Scientist: The target is endoribonuclease YbeY from Gammaproteobacteria.

Target sequence: MNQATETPAEIDLDIQRVVDHPGVPGDDELRRWAEAALAGQGAVMVNVRIVDEAEGWALNKQWRQRDSATNVLSFPADAPPVDGVRVLGDVVLCAPVIQREAVEQGKEVSHHWAHLLIHGLLHLLGYDHIDGAKAEVMEAREVELLAVLGISDPY

Starting minibinder sequence: MMEKAAKAIEEMLELVKKYGSYFSEKRLKKAKYYKKWFEESVKTEEEAKKALKTVKFFMMFLKLDIEEKQKQ

Folding the sequences together gives this model.
């Protein structure tokens, strides 16, 4: 007896829009960027939360990231796979800070969002900026993924 | 550290018991995932540190979900 099964979703992406402003990317863009960053990772669960500055500040204050250069926070699950699925964790993106940075740095808003989402997802995968060599590896991967998406090197 | 991680899991499970209808299916799925992980795989102090951190992050998000529902 053949069991009819749907092809498992390779990426189970949960997007929580606590805030939604004209400059915030749509779900389809966020999924496309996440799918590029997580390609080849097997069955994973990941949550992306888009927040205002007050929640972003409160989360950052309480849980400070070691890599404090971005207005993205990553909360890795650090758990082994259970039943063939791995929970990667959560990425928090602070919409007003990202949008302000894009203007200040002369970047297209969508390109800056894509970069910061990818940055946060790479942290969930275990990349870090602890030292210069690791920073170069992570940044090279970010540039590679952005190039696949048609986005120029942000560095 | 093992005792702290176990208390965090118990607190998470209490939130699910009291407020489960406030949480999405995906949040409830994650809670079951973390419970199973802790019970079956967390045996060393290093693993307990990871579990404690992970579950505290998760509970922070559960509490935000509760607050959002209570504003309605």
């Amino acid at each position: 007896m053949n069991q009819a099964t749907e092809t498992p979703a390779e990426i189970d992406l949960d997007i929580q829009r606590v805030v939604d402003h004209p400059g915030v990317p749509g779900d389809d863009e966020l999924r496309r960027w996440a799918e590029a960053a997580l390609a080849g990772q097997g069955a994973v669960m990941v949550n992306v939360r888009i927040v205002d500055e007050a929640e972003g500040w409160a989360l950052n204050k309480q849980w400070r990231q070691r890599d404090s250069a971005t207005n993205v926070l990553s909360f890795p699950a650090d758990a082994p796979p259970v039943d063939g699925v791995r929970v990667l964790g959560d990425v928090v993106l602070c919409a007003p800070v990202i949008q302000r940075e894009a203007v200040e740095q002369g970047k297209e808003v969508s390109h800056h969002w894509a970069h910061l989402l990818i940055h946060g997802l790479l942290h969930l995968l275990g990349y870090d900026h602890i030292d210069g060599a690791k920073a170069e590896v992570m940044e090279a991967r970010e540039v590679e993924l952005l190039a696949v998406l048609g986005i120029s090197d942000p560095y | 550290m093992m005792e702290k991680a176990a208390k965090a899991i118990e607190e998470m499970l209490e939130l699910v018991k009291k407020y489960g209808s406030y949480f999405s299916e995906k949040r409830l799925k994650k809670a079951k995932y973390y419970k199973k992980w802790f019970e079956e795989s967390v045996k060393t102090e290093e693993e307990a540190k990871k579990a404690l951190k992970t579950v505290k992050f998760f509970m922070m998000f559960l509490k935000l979900d509760i607050e959002e529902k209570q504003k309605q």

Colleague: Every structure and outcome here comes from computation, so the verdicts reflect predictions rather than measured affinities.

Scientist: The first candidate makes Lys29Asn and Leu64Ile in the binder. Lys29, on helix 2, rests against the target's Met45, and Leu64, on helix 3, against its Arg49. Does the binder bind better with these substitutions?

Colleague: No, it is predicted to bind about the same. Asn29 has no lasting contact, and Ile64 only grazes the target's Gln16 and Arg49. The binder shifts, with gains and losses elsewhere that may cancel. The starting design remains the incumbent.

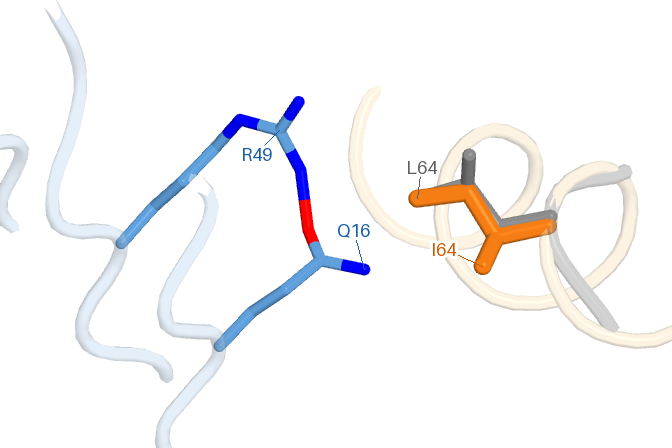
Leu64Ile near target Gln16 and Arg49, with the old binder overlaid on the new pose, the old side chain gray, the new one orange and target residues blue. Throughout, dashed lines are the polar contacts of just the one model drawn; a bond that most other predictions lack is treated as absent in the text.

Scientist: Thr54, on binder helix 3, touches the target's Ala77 and hydrogen-bonds to its backbone. Is the Thr54Trp variant predicted to be the better binder?

Colleague: No, predicted worse, so Thr54 stays. The candidate cannot be placed reliably on the target. Possibly tryptophan is too bulky so close to the target's backbone, and it also lacks threonine's hydroxyl.

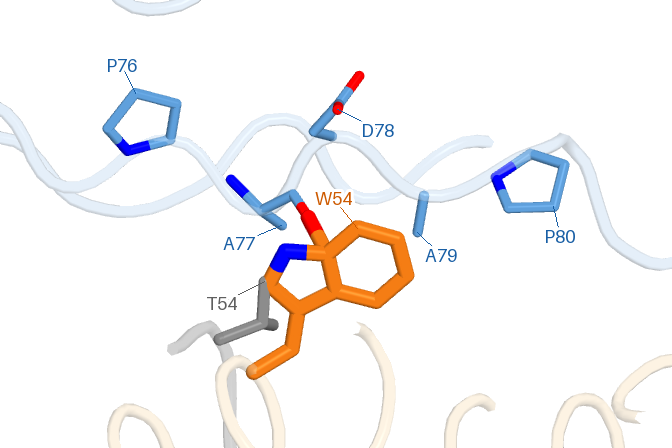
Thr54Trp with the target stretch from Pro76 to Pro80.

Scientist: How would you categorise Lys29Trp, which replaces the lysine lying against the target's Met45?

Colleague: Affinity-neutral in the prediction, and the incumbent stands. Trp29 covers the target's Met45, Val85 and Val87, but binder Lys30 and Asp65 lose their salt bridges to target Asp90 and Arg49. The extra nonpolar contact may merely offset those losses.

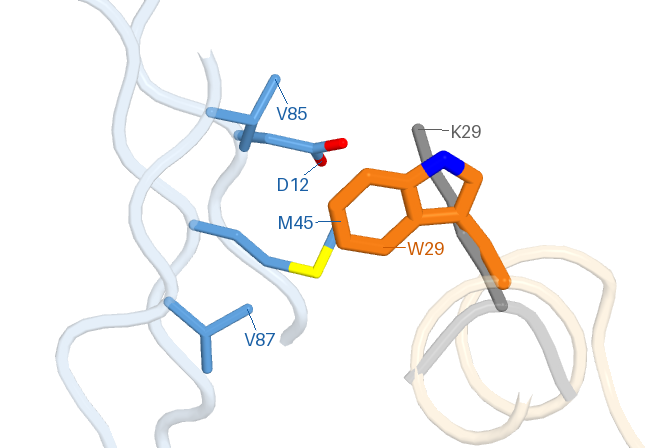
Lys29Trp beside target Met45, Val85 and Val87.

Scientist: On binder helix 3, Phe57 lies against the target's Trp63 and Phe75, and Leu64 against its Arg49. What do Phe57Glu and Leu64Asn together do to binding?

Colleague: They enhance predicted binding, and both enter the incumbent. Glu57 still meets both aromatic rings, while Asn64 hydrogen-bonds to target Glu55. Binder Ser24 also gains a hydrogen bond to target Asp14, and binder Glu68 reaches target Val18. These added contacts may explain the gain, but neither substitution can be credited alone.

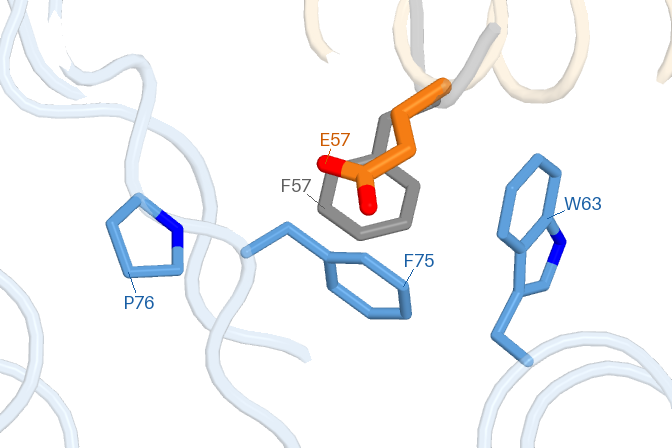
Phe57Glu beside target Trp63, Phe75 and Pro76.

Scientist: Binder Asp65 now has a hydrogen bond to the target's Gln16 and a salt bridge with its Arg49. Does Asp65Tyr make binding better?

Colleague: No, it is computed to be worse, so Asp65 is kept. The tyrosine finds no stable partner, and binder Ser24 loses its hydrogen bond. A short carboxylate probably suits these two target strand residues in a way a large neutral ring cannot.

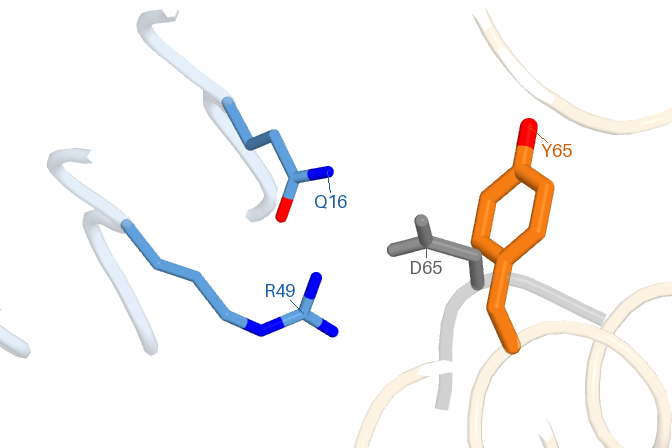
Asp65Tyr with target Gln16 and Arg49.

Scientist: Binder Tyr33 sits against Ala79, Val82 and Val87 in a target loop, hydrogen-bonding to that loop's backbone at Pro80 and Val87. Binder Asn64 bonds to target Glu55. Is a candidate with Tyr33Ile and Asn64Leu predicted to be better?

Colleague: Yes, predicted far better, and it becomes the incumbent. Ile33 keeps both valines without the backbone bonds, and the restored Leu64 returns to target Arg49. Binder Trp37 and Lys50 pick up target Asp78, and binder Glu68 pairs with Arg49. A compact hydrophobic side chain may fit the loop's valines better, though the two substitutions' effects cannot be separated.

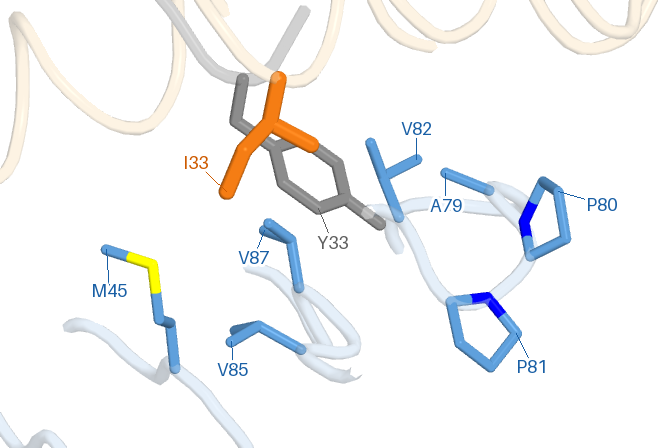
Tyr33Ile at the target loop containing Ala79, Pro80, Val82, Val85 and Val87.

Scientist: Lys26, on binder helix 2, touches the target's Asp12 and Asp14, forming a salt bridge with Asp12. Which category does Lys26His fall into?

Colleague: Affinity-enhancing, as modelled, so His26 is carried forward. It hydrogen-bonds to Asp12, stays against both aspartates and also reaches the target's Met45 and Val46. Broader contact across these strands seems to be worth more than lysine's charge.

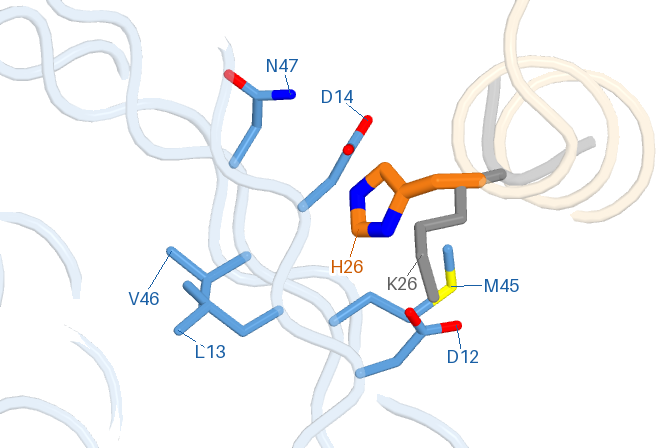
Lys26His among target Asp12, Asp14, Met45 and Val46.

Scientist: Binder Asp65 engages the target's Gln16 and Arg49, while binder Glu68 touches target Val18 and sits near the like-charged Glu55 of the target. What is the effect of Asp65Leu with Glu68Met?

Colleague: They greatly impair predicted binding and are dropped. Both new side chains only brush Gln16 and Arg49. Removing two acids near that arginine probably costs more than any relief from repulsion. That fits Asp65Tyr, although each substitution's share is unknown.

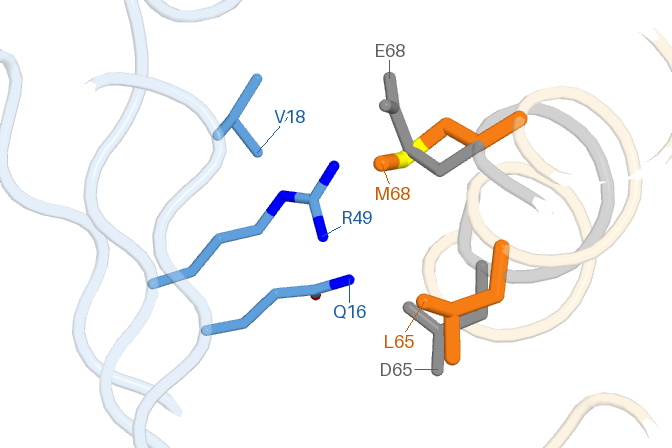
Asp65Leu and Glu68Met near target Gln16, Val18 and Arg49.

Scientist: Binder Lys53 hardly reaches the target's Pro76 and Asp78, and binder Glu57 leans on target Trp63 and Phe75. Is binding better with Lys53Glu and Glu57Ile?

Colleague: No, it is expected to be about the same, and the incumbent holds. Glu53 makes no persistent contact, Ile57 meets the same two rings, and binder Met60 loses touch with Phe75. Position 57 apparently can serve this patch without a negative charge.

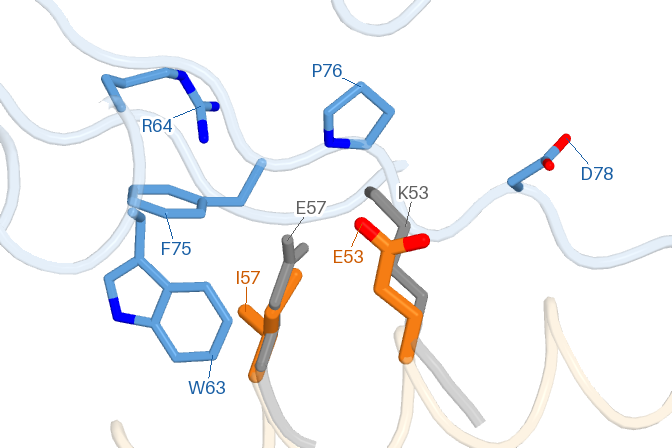
Glu57Ile and Lys53Glu with target Trp63, Arg64, Phe75, Pro76 and Asp78.

Scientist: Binder His26 spans the target's Asp12, Asp14, Met45 and Val46, and binder Leu64 touches target Arg49. Is the His26Tyr and Leu64Tyr variant predicted to be the better binder?

Colleague: No, predicted comparable, so neither is adopted. Tyr26 keeps those neighbours and hydrogen-bonds to the target backbone at Val46 and Asn47, while Tyr64 moves onto target Glu55 and Leu59. Binder Ser24 and Lys50 lose their contacts with target Asp14 and Asp78, which may balance the additions.

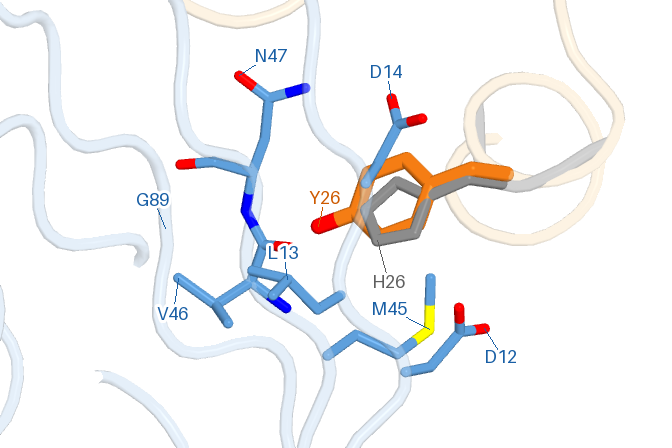
His26Tyr among target Asp12, Asp14, Met45, Val46 and Asn47.

Scientist: Lys30, on binder helix 2, lies along the target's Val87 and forms a salt bridge with its Asp90. How would you classify Lys30Val?

Colleague: As predicted to enhance affinity, and Val30 joins the incumbent. It nestles against the target's Met45 and Val87, and binder Arg27 gains contact with target Asn47. The lysine's salt bridge goes, as does one between binder Lys29 and target Asp12. Covering this nonpolar patch likely matters more, particularly as Arg27 still pairs with Asp90.

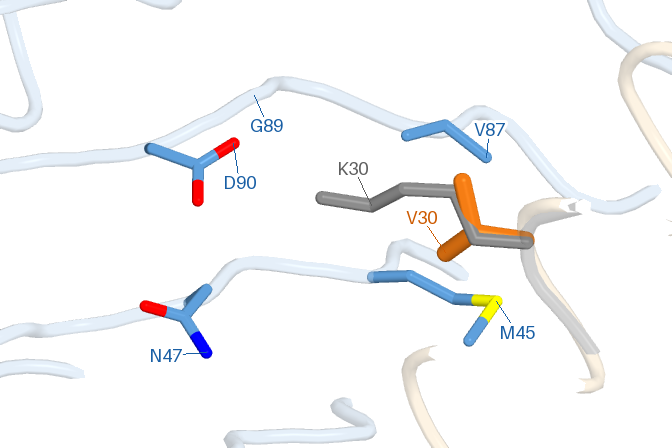
Lys30Val beside target Met45, Asn47, Val87 and Asp90.

Scientist: Binder Glu68 touches the target's Val18 and pairs with its Arg49, close to its Glu55. What does Glu68Asp do to binding?

Colleague: It leaves modelled binding essentially unchanged, and Glu68 stays. The shorter acid keeps both the Val18 contact and the salt bridge, suggesting that charge matters more than length here.

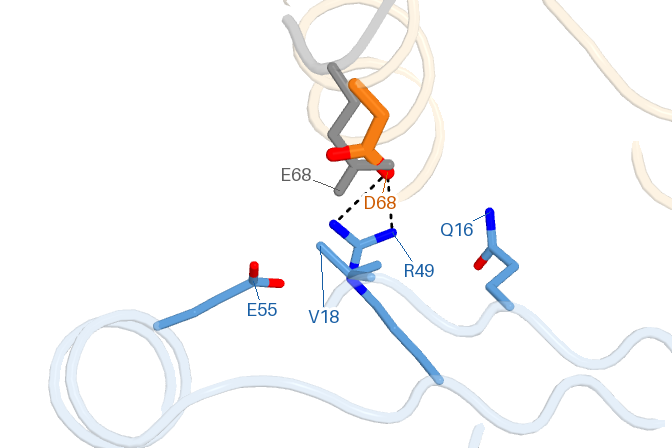
Glu68Asp with target Gln16, Val18, Arg49 and Glu55.

Scientist: Binder Arg27 hydrogen-bonds to the target's Gln16, touches its Asn47 and pairs with its Asp90, but lies near its positive Arg49. Binder Tyr34 contacts target Val87. Do Arg27Thr and Tyr34Phe give better binding?

Colleague: No, about the same by prediction, so the incumbent remains. Thr27 only skims target Asp14, while Phe34 touches target Ala77 as well as Val87. Less repulsion and more nonpolar contact might compensate for the arginine's lost bonds.

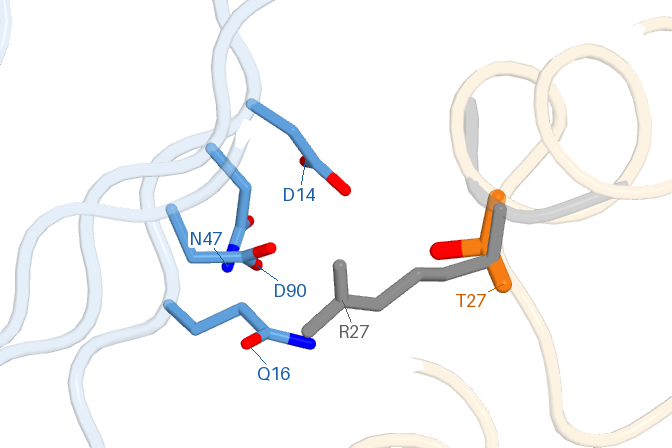
Arg27Thr near target Asp14, Gln16, Asn47 and Asp90.

Scientist: Binder His26 still hydrogen-bonds to the target's Asp12 and contacts its Asp14, Met45 and Val46. Is the His26Asn candidate predicted to bind better?

Colleague: No, predicted comparable, and His26 is retained. Asn26 bonds to both the side chain and backbone of Asp12 and touches Asp14 and Met45. Histidine, tyrosine and asparagine all combine hydrogen bonding with contact to Met45, which may be what this position rewards.

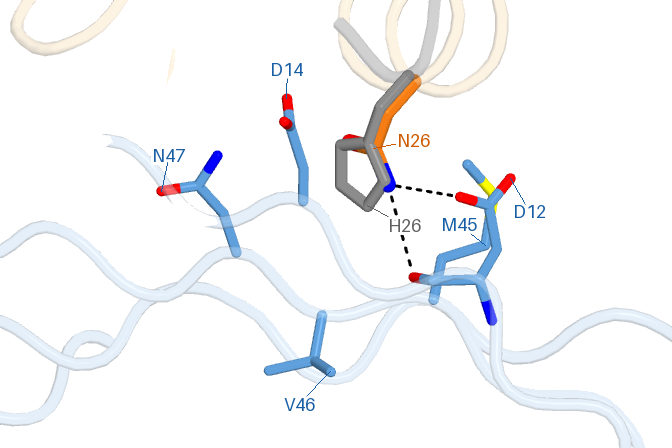
His26Asn among target Asp12, Asp14, Met45 and Val46.

Scientist: On binder helix 3, Lys56 just grazes the target's Trp63, while Phe61 sits among its Arg49, Phe75, Asp90 and Val92. How would you categorise Lys56Arg with Phe61Arg?

Colleague: Affinity-reducing in the prediction, so both are set aside. Arg56 stays as peripheral as the lysine. Arg61 keeps Phe75 and forms a salt bridge with Asp90, but loses Arg49 and Val92. Position 61 is the likelier cause, since a flexible cation replaces a ring in a partly hydrophobic site, though it is not changed alone.

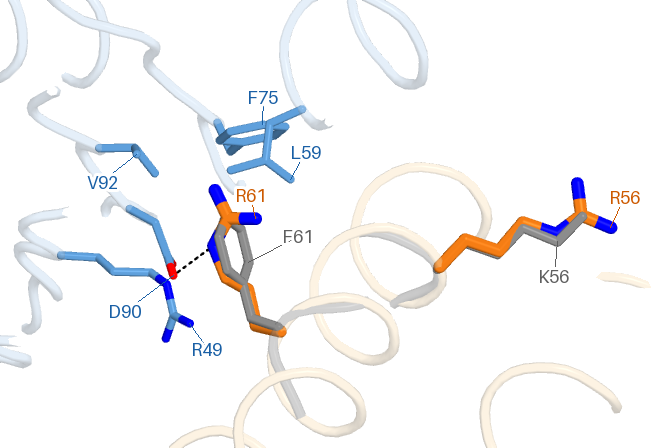
Phe61Arg and Lys56Arg with target Arg49, Leu59, Phe75, Asp90 and Val92.

Scientist: Binder Trp37 lies across the target loop's Asp78, Ala79 and Pro80, and binder Lys50 now scarcely reaches Asp78. What do Trp37Val and Lys50His do?

Colleague: They leave computed binding about where it is, and neither is kept. Val37 retains only Pro80, but His50 rests on Asp78 and hydrogen-bonds to the target backbone at Ala77 and Asp78. Those bonds may make up for the smaller side chain.

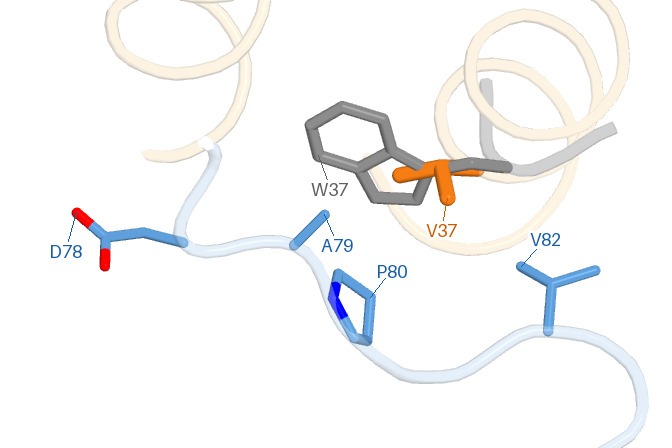
Trp37Val beside target Asp78, Ala79, Pro80 and Val82.

Scientist: With binder Trp37 on that same loop and binder Lys53 at the fringe of target Pro76 and Asp78, does the binder do better with Trp37Asn and Lys53His?

Colleague: No, predicted binding is about the same, and the incumbent stays. Asn37 touches only target Pro80, His53 has no regular partner, and binder Lys36 loses some contact with target Asp83. The contacts do not explain why this costs so little; the large ring may simply be dispensable.

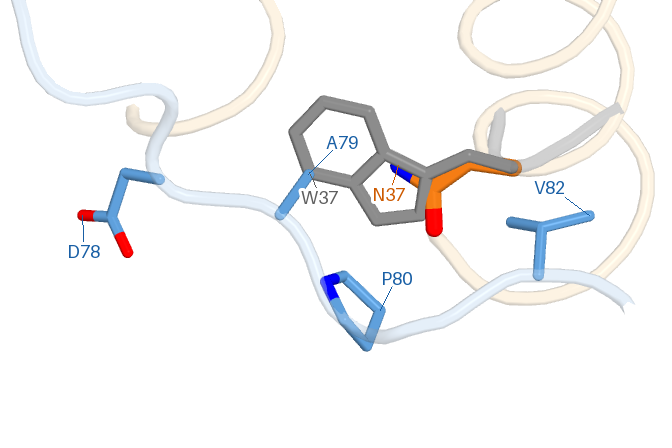
Trp37Asn beside target Asp78, Ala79, Pro80 and Val82.

Scientist: Which design ranks best overall?

Colleague: The one carrying Lys26His, Lys30Val, Tyr33Ile and Phe57Glu, with leucine back at position 64. It is predicted to bind far better than the start, and its interface is modelled with confidence.

Final sequence: MMEKAAKAIEEMLELVKKYGSYFSEHRLKVAKIYKKWFEESVKTEEEAKKALKTVKEFMMFLKLDIEEKQKQ

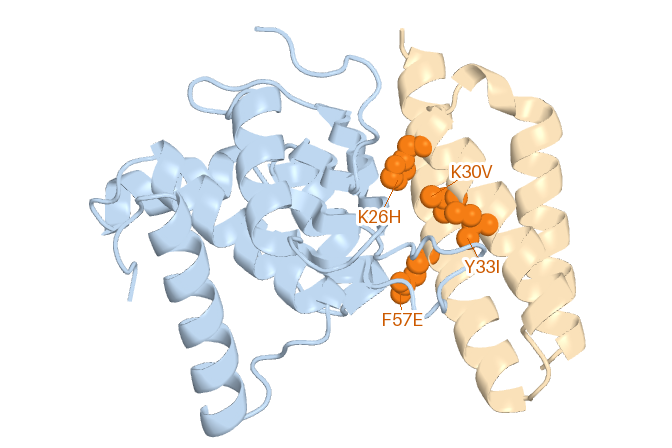
The final complex, with the target pale blue, the binder pale orange and side chains that differ from the start as orange spheres.

Scientist: What does this target want from a binder?

Colleague: On binder helix 2, the predictions favor compact hydrophobic residues at 30 and 33, facing the target's Met45, Val82, Val85 and Val87, with the cleaner evidence for Val30. At 26 they prefer a hydrogen-bonding side chain that reaches both target Asp12 and Met45. Lysine does less well at 26 and 30 despite its salt bridges.

On helix 3, they favor a small Thr54 against target Ala77, an aromatic Phe61 against target Phe75 and Val92, and acids at 65 and 68 around target Arg49, most clearly Asp65. Binder Glu57 and Met60 cover the target's Trp63 and Phe75. Glu57 also pairs with target Arg64 in the final model, though isoleucine appears acceptable there. Binder positions 27, 29, 37, 53 and 64 look more tolerant, mostly on evidence from paired substitutions.

The predictions argue against tryptophan at 54, trading the acid at 65 for a bulky neutral residue, and probably a positive charge in place of the ring at 61.